# A minibinder against an Acidovorax methyltransferase

The starting design is a 78-residue minibinder that lays its second helix across a SAM-dependent methyltransferase from Acidovorax sp. MR-S7.

Target: MDAPFFERLYARSPDPWRFEGSWYEARKRALVLASLPRQRYGAAFEPACANGGLTAPLTTRCDRLLACDTAAPAVHATRERLAGQTHVECVQAWLPEQWPHGRLFDLVVLSEFLYYLAPPALDALLHALRASLLPHGTVLACHWRHPIPDCALDGDAVHACLHAGLALPRVLEVRDVDFRLDVWCAGPSAAGLEHRLE

Starting design: MRVKRVDLGDYVAIITLDGDEVTLVIYERGDDGSETVVYVSRYKLSEEEVEDFDFYATQVARRVGYFRLMRRRRRRRS

Modelled complex:
């Protein structure tokens, strides 16, 4: 497949794989957003953004948002969806090789991405993520739990690797039959951030 | 034996269930309506997944389609 093919694909449909029309996907996105312990973040990073379905609602929860994907058509579709959102940057990148070293984040969202990585690449990504996470930063991960052909890890295995490698408290765990959602951070809980008289 | 067709834009996935074994084939549609095989895999489903074959087959087909697109550029540089 070449770039003109991908441009034609996304020009016909911003969601050529029909991800956004599903109640399953809408419910999962709602859970992701509701699971973030802070209402607002300073700098967020979402790798593997696809067509920007999760990226779009994340824009209301952060001051700056970096998104990336390996597929140029996905980056194009996300940029088009988020036109006018001057705090959002979407770039083409292969991870972990092109991890945004030197950038710091207080939120990293890992949705439906890590099981595409071979174990050595996942380990390298974890090292880069830890170096990029601010001291009270939040990591949220959400992955399909069932086997995928040509993927060595399933979602449960990926989340186990994250838990061990992040060495941060897991503050929320959702075990759906089909997906897993975990949140890690060392900072105060959502309740701890609010005045109890509110 | 059950068969599921998943429309993925310019791709089509055909997923066949025989017992607990799935065969996934992804075709690329040409401008002339032709279909060319670009991916083939076989795998097994659990009992629960067999009961909801249409949902699970669709979810796997979508993820495999995305995964194949992510990797194509790296394999063609040589």
């Amino acid at each position: 497949m070449d770039a003109p093919f991908f441009e034609r694909l996304y020009a016909r449909s911003p969601d050529p794989w029909r991800f956004e029309g599903s109640w399953y996907e809408a419910r999962k996105r709602a859970l992701v957003l509701a699971s973030l312990p802070r209402q607002r973040y300073g700098a967020a990073f979402e790798p593997a953004c696809a067509n920007g379905g999760l990226t779009a609602p994340l824009t209301t929860r952060c001051d700056r948002l970096l998104a990336c994907d390996t597929a140029a058509p996905a980056v194009h579709a996300t940029r088009e969806r988020l036109a006018g959102q001057t705090h959002v940057e979407c770039v083409q990148a292969w991870l972990p090789e092109q991890w945004p070293h030197g950038r710091l984040f207080d939120l990293v969202v890992l949705s439906e991405f890590l099981y595409y990585l071979a174990p050595p690449a996942l380990d390298a990504l974890l090292h880069a993520l830890r170096a990029s996470l601010l001291p009270h930063g939040t990591v949220l991960a959400c992955h399909w739990r069932h086997p995928i052909p040509d993927c060595a890890l399933d979602g449960d295995a990926v989340h186990a690797c994250l838990h061990a490698g992040l060495a941060l408290p897991r503050v929320l765990e959702v075990r759906d039959v089909d997906f897993r959602l975990d949140v890690w951070c060392a900072g105060p809980s959502a309740a701890g951030l609010e005045h109890r008289l509110e | 034996m059950r068969v599921k067709r998943v429309d993925l834009g310019d791709y089509v996935a055909i997923i066949t269930l025989d017992g607990d074994e799935v065969t996934l084939v992804i075709y690329e549609r040409g401008d002339d309506g032709s279909e060319t095989v670009v991916y083939v895999s076989r795998y097994k489903l659990s009992e629960e997944e067999v009961e909801d074959f249409d949902f699970y087959a669709t979810q796997v087909a979508r993820r495999v389609g995305y995964f194949r697109l992510m990797r194509r550029r790296r394999r063609r540089r040589s």

The helix runs from the target's Tyr24 and Trp144, past Tyr116, toward Trp94. Beside it, the binder's fourth strand meets the target loop carrying Pro149 and Asp150. All structures and binding effects here are model predictions, and experiments could show otherwise. Each variant is built on the working design, the best so far, and compared with it.

## The second helix and its supporting strands

The first variant combines F55Y, Q59H and R62A, and it is predicted to bind far more weakly than the starting design. The binder's Phe55 and Gln59 rest against the target's Tyr24 and Trp144, while Arg62 hydrogen-bonds to the backbone of target Arg18. The variant has no reliable placement, so the loss cannot be assigned to any one mutation.

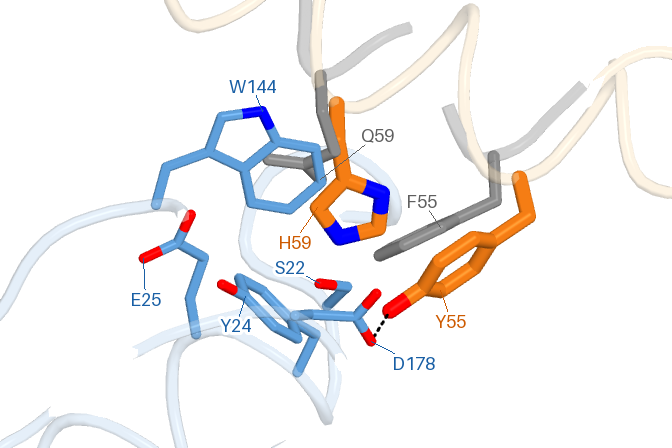
F55Y and Q59H near target Tyr24, Glu25 and Trp144, with old side chains gray, new ones orange and target residues blue. In every panel, a dashed line is a polar contact in that particular model; a bond that most other predictions lack is treated as absent in the text.

Looking at L8F, Q59Y and V64P together, the predicted verdict is strongly unfavorable. The original side chains touch the target's Trp17, the Tyr24 and Trp144 pair, and Pro149, respectively. Proline tends to disrupt a helix, making it a suspect, but the variant's position is too uncertain to tell.

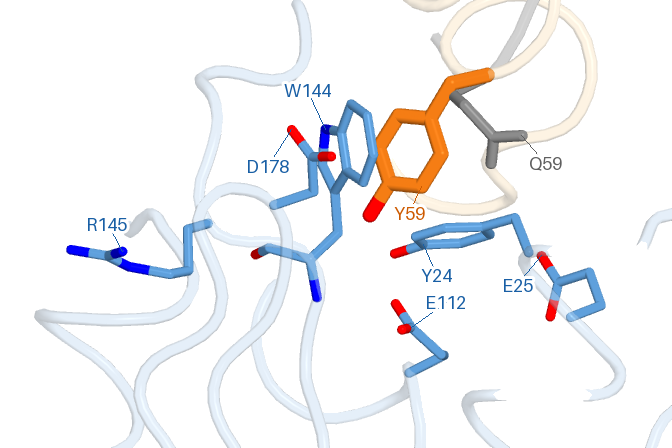
Q59Y overlaid on the working design's pose, near target Tyr24, Glu25 and Trp144.

Bottom line on T16A: much poorer predicted binding. Thr16, on the binder's second strand, has no lasting contact with the target, so contacts don't explain this. Threonine suits strands better than alanine does, and the effect may come through the fold.

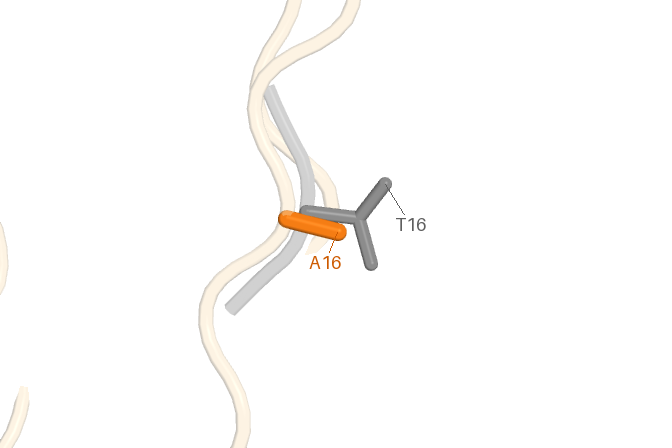
T16A overlaid on the working design's pose, with no target residue close enough to draw.

What Y56K does to predicted binding is reduce it sharply. The binder's Tyr56 lies against target Trp144, His146 and Asp178, and hydrogen-bonds to that aspartate. Lysine could in principle pair with the acid, but no dependable bound arrangement emerges.

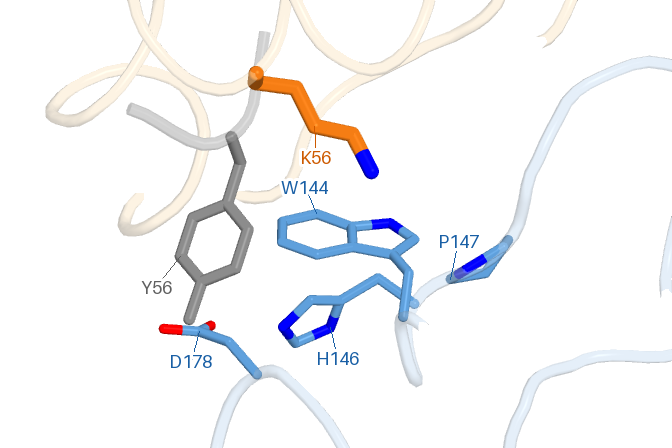
Y56K beside target Trp144, His146 and Asp178.

Should R63H be adopted, the target is expected to be held more weakly. The binder's Arg63 forms a salt bridge with target Glu112, hydrogen-bonds to Tyr115 and, through backbone, to Tyr116, and leans on Trp144 and Ile148. Histidine's placement is unresolved, but it is shorter and mostly uncharged, so it probably cannot do the same work.

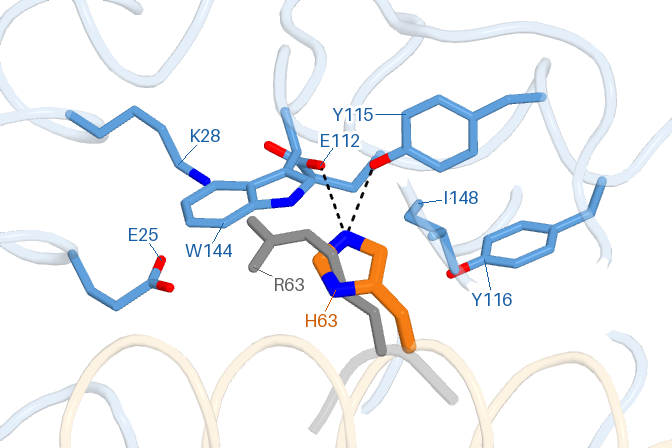
R63H among target Glu112, Tyr115, Tyr116 and Trp144.

So, Y43R versus the working design: the variant is modelled to bind much more weakly. Tyr43, on the binder's fourth strand, sits against target Pro149. Aromatic rings nestle well against proline, and a flexible, charged arginine may be a poor substitute, though the model cannot place it with confidence.

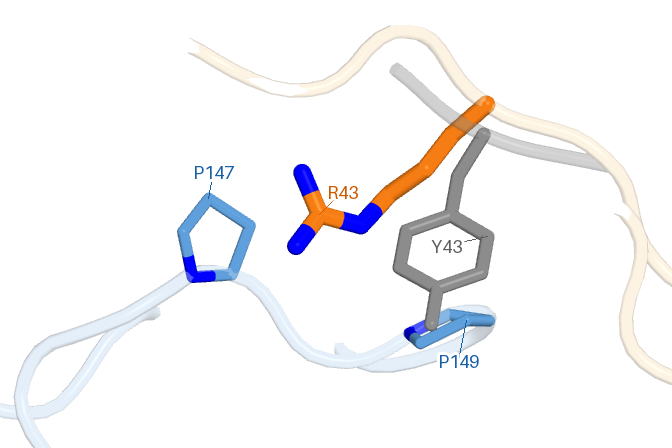
Y43R overlaid on the working design's pose, near target Pro147 and Pro149.

## Around the target's Trp144 and Tyr116

Looking at F55R, the computed verdict is heavily unfavorable. The binder loses the ring that meets target Tyr24 and Trp144, and the variant finds no clear seat. That aromatic patch seems to prefer a nonpolar partner.

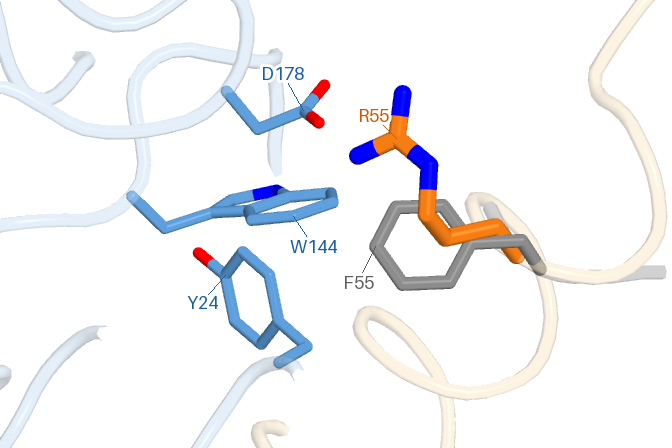
F55R overlaid on the working design's pose, near target Tyr24, Trp144 and Asp178.

Bottom line on R63M: far poorer predicted binding, with the docking left uncertain. Methionine keeps a long chain and removes a positive charge near target Lys28, but cannot form the salt bridge to Glu112. As with histidine, losing arginine's charged, hydrogen-bonding tip is a likely cost.

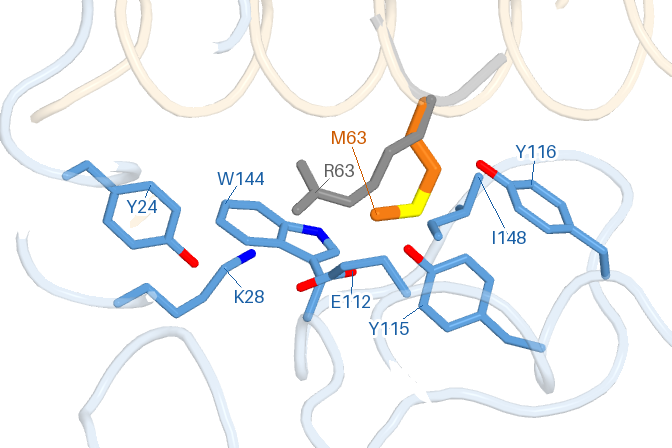
R63M overlaid on the working design's pose, near target Lys28, Glu112 and Tyr115.

What F55W, Y66K and R76H jointly do to predicted binding is reduce it. Tryptophan enlarges the ring facing target Tyr24 and Trp144. Lysine replaces a tyrosine that touches target Ala50 and Tyr116 and hydrogen-bonds to Asp69, while the binder's Arg76 has no regular partner. Without a trustworthy complex, the cause stays open.

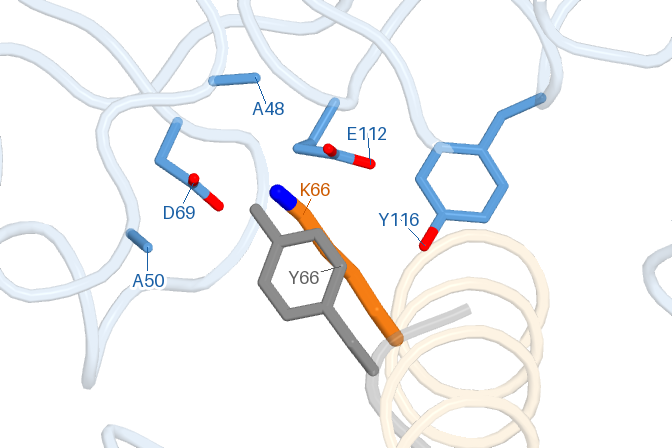
Y66K near target Ala50, Asp69 and Tyr116.

Should G9F, Y56N and Q59Y be adopted, the modelled hold on the target will be far weaker. The binder's Gly9 shares a backbone hydrogen bond with target Pro16, and the other mutations both alter side chains resting on Trp144. Either region could be responsible, since the new contacts are unresolved.

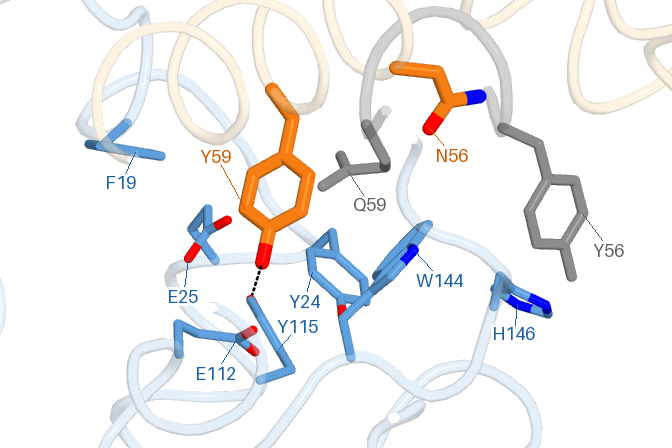
Q59Y and Y56N near target Tyr24, Trp144 and His146.

So, F55Q versus the working design: predicted binding is much weaker, and the variant does not settle into a definite position. Glutamine is neutral, so charge alone is unlikely to explain the arginine result. Both probably miss phenylalanine's flat surface against target Tyr24 and Trp144.

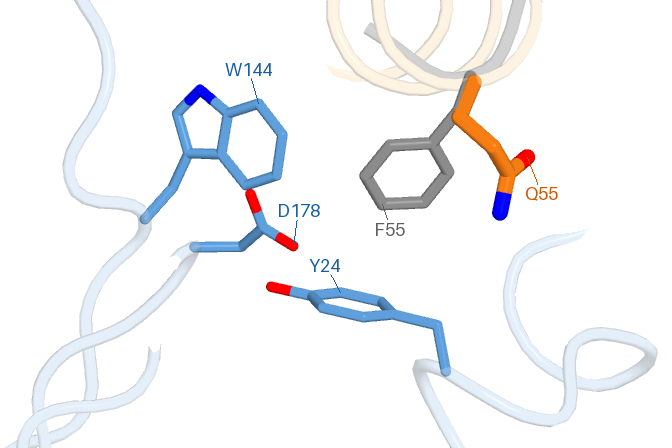
F55Q overlaid on the working design's pose, near target Tyr24, Trp144 and Asp178.

## Along the target's loop from His146 to Asp150

Looking at Y39K, R63I and F67L, the predicted verdict is unfavorable. The binder's Tyr39 hydrogen-bonds to target Asp150, Phe67 rests on Tyr116, and Arg63 pairs with Glu112. Losing that arginine fits the earlier results, but the mutations arrive together and their placement is doubtful.

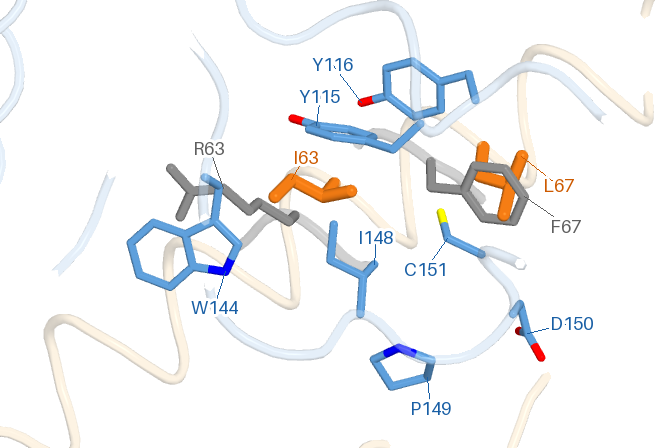
R63I and F67L near target Tyr116, Trp144, Ile148 and Asp150.

Bottom line on D31N, Y39Q and Y56V: predicted binding is about unchanged, and the starting design stays in place. The binder's Asp31 only grazes target Arg8 and Arg12, and asparagine finds no lasting partner. Gln39 keeps the hydrogen bond to target Asp150, while Val56 just brushes Trp144. The binder shifts, and its Arg74 stops resting on target Trp94. Tyr56 is therefore replaceable in this combination, perhaps helped by the shift.

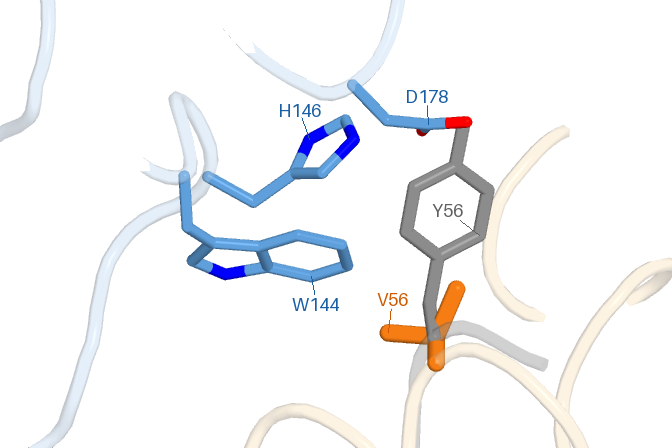
Y56V near target Trp144, His146 and Asp178.

What Y56H does to computed binding is reduce it greatly. A smaller, more polar ring may fit less well against target Trp144 and His146, though no credible placement is available to check. Given the valine variant, losing the hydrogen bond to target Asp178 is unlikely to be the whole story.

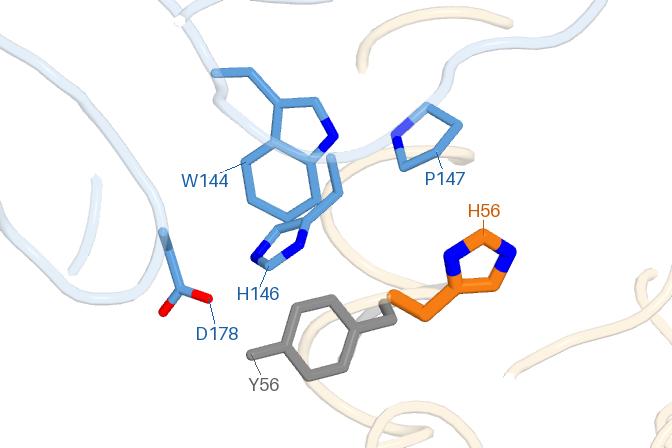
Y56H overlaid on the working design's pose, near target Trp144, His146 and Asp178.

Should Y56M be adopted, the target is predicted to be held more weakly. The drop is smaller than with lysine or histidine, although the docking is again uncertain. Together with the valine variant, this suggests that the surface around target Trp144 tolerates nonpolar replacements better than polar ones.

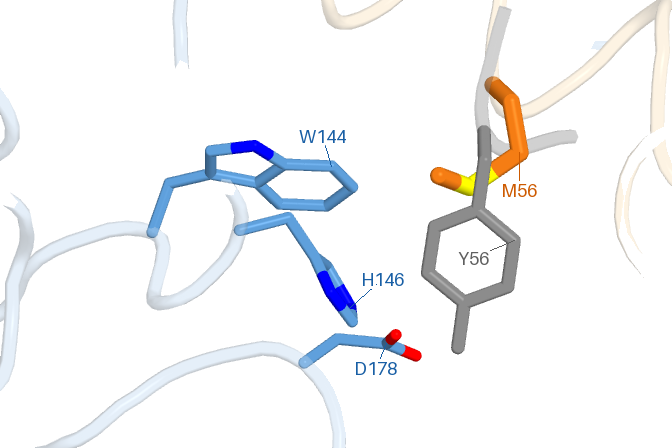
Y56M beside target Trp144, His146 and Asp178.

So, V60N versus the working design: the variant is predicted to bind more tightly, and it becomes the new working design. Asn60 touches target Pro149 just as valine does. Elsewhere, the binder's Arg63 now also leans on target Tyr115, while Ser41 lets go of Pro149 and Arg73 of Trp94. The local contact doesn't explain the gain, which may come from a small reseating of the helix.

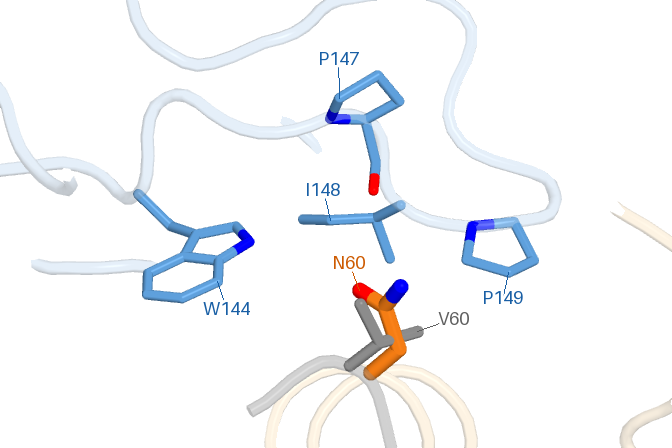
V60N beside target Trp144, Ile148 and Pro149.

Looking at E49Q, R62K and F67M, added on top of V60N, the predicted verdict is strongly favorable, and all three are kept. Gln49 hydrogen-bonds to target His146, which Glu49 only skims in the V60N design. There, Arg62 touches target Arg18 and bonds to the backbone of Trp17, whereas Lys62 lies against Phe19 and forms a salt bridge with Glu25. Met67 keeps the contact with target Tyr116 and also reaches Asp150. Giving a positive side chain an acidic partner plausibly helps, but no mutation can be credited alone.

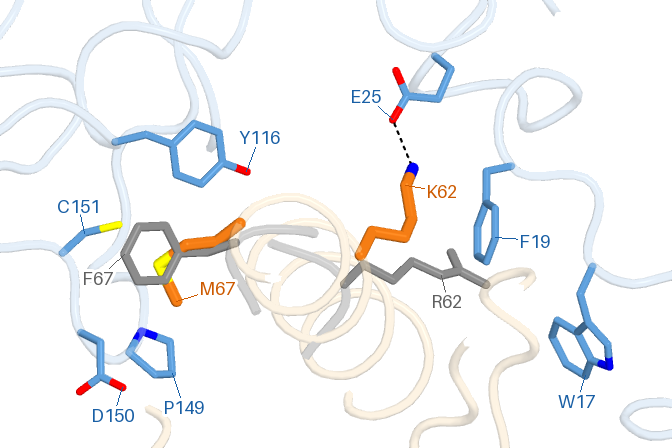
R62K and F67M near target Phe19, Glu25, Tyr116 and Asp150.

## What this target wants from a binder

The best design carries E49Q, V60N, R62K and F67M. Its interface is modelled with confidence, and it is predicted to bind far better than the start.

Final design: MRVKRVDLGDYVAIITLDGDEVTLVIYERGDDGSETVVYVSRYKLSEEQVEDFDFYATQNAKRVGYMRLMRRRRRRRS

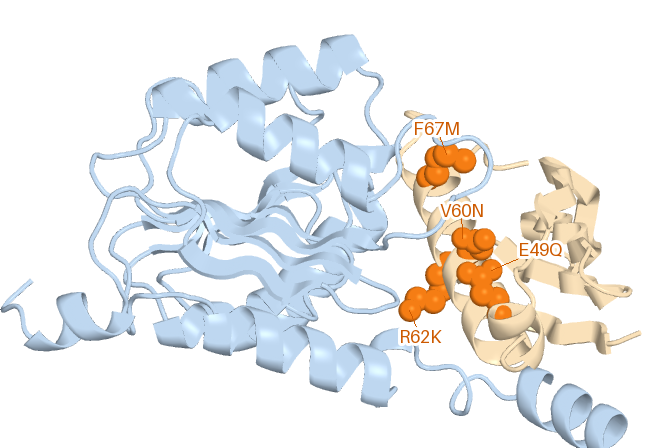
The whole final complex, with the target pale blue, the binder pale orange and side chains that differ from the start as orange spheres.

The predictions favor a helix anchored by Phe55 against the target's Tyr24 and Trp144, and by Arg63 reaching Glu112 and Tyr115. Tyrosine is favored at binder position 56, over target Trp144 and His146, though valine is tolerated in one combination. Beside target Pro149, they favor the binder's Tyr43 and Asn60.

The binder's Gln49, Lys62 and Met67 are favored as a set, offering a hydrogen bond to target His146, a positive charge for Glu25 and a flexible nonpolar chain for Tyr116. Its Tyr39, Gln59, Val64 and Tyr66 also line the interface, but are never changed alone.

On the binder, the predictions argue against arginine or glutamine at 55, lysine, histidine or methionine at 56, histidine or methionine at 63, and arginine at 43. They also favor keeping Thr16, even though it makes no lasting contact with the target.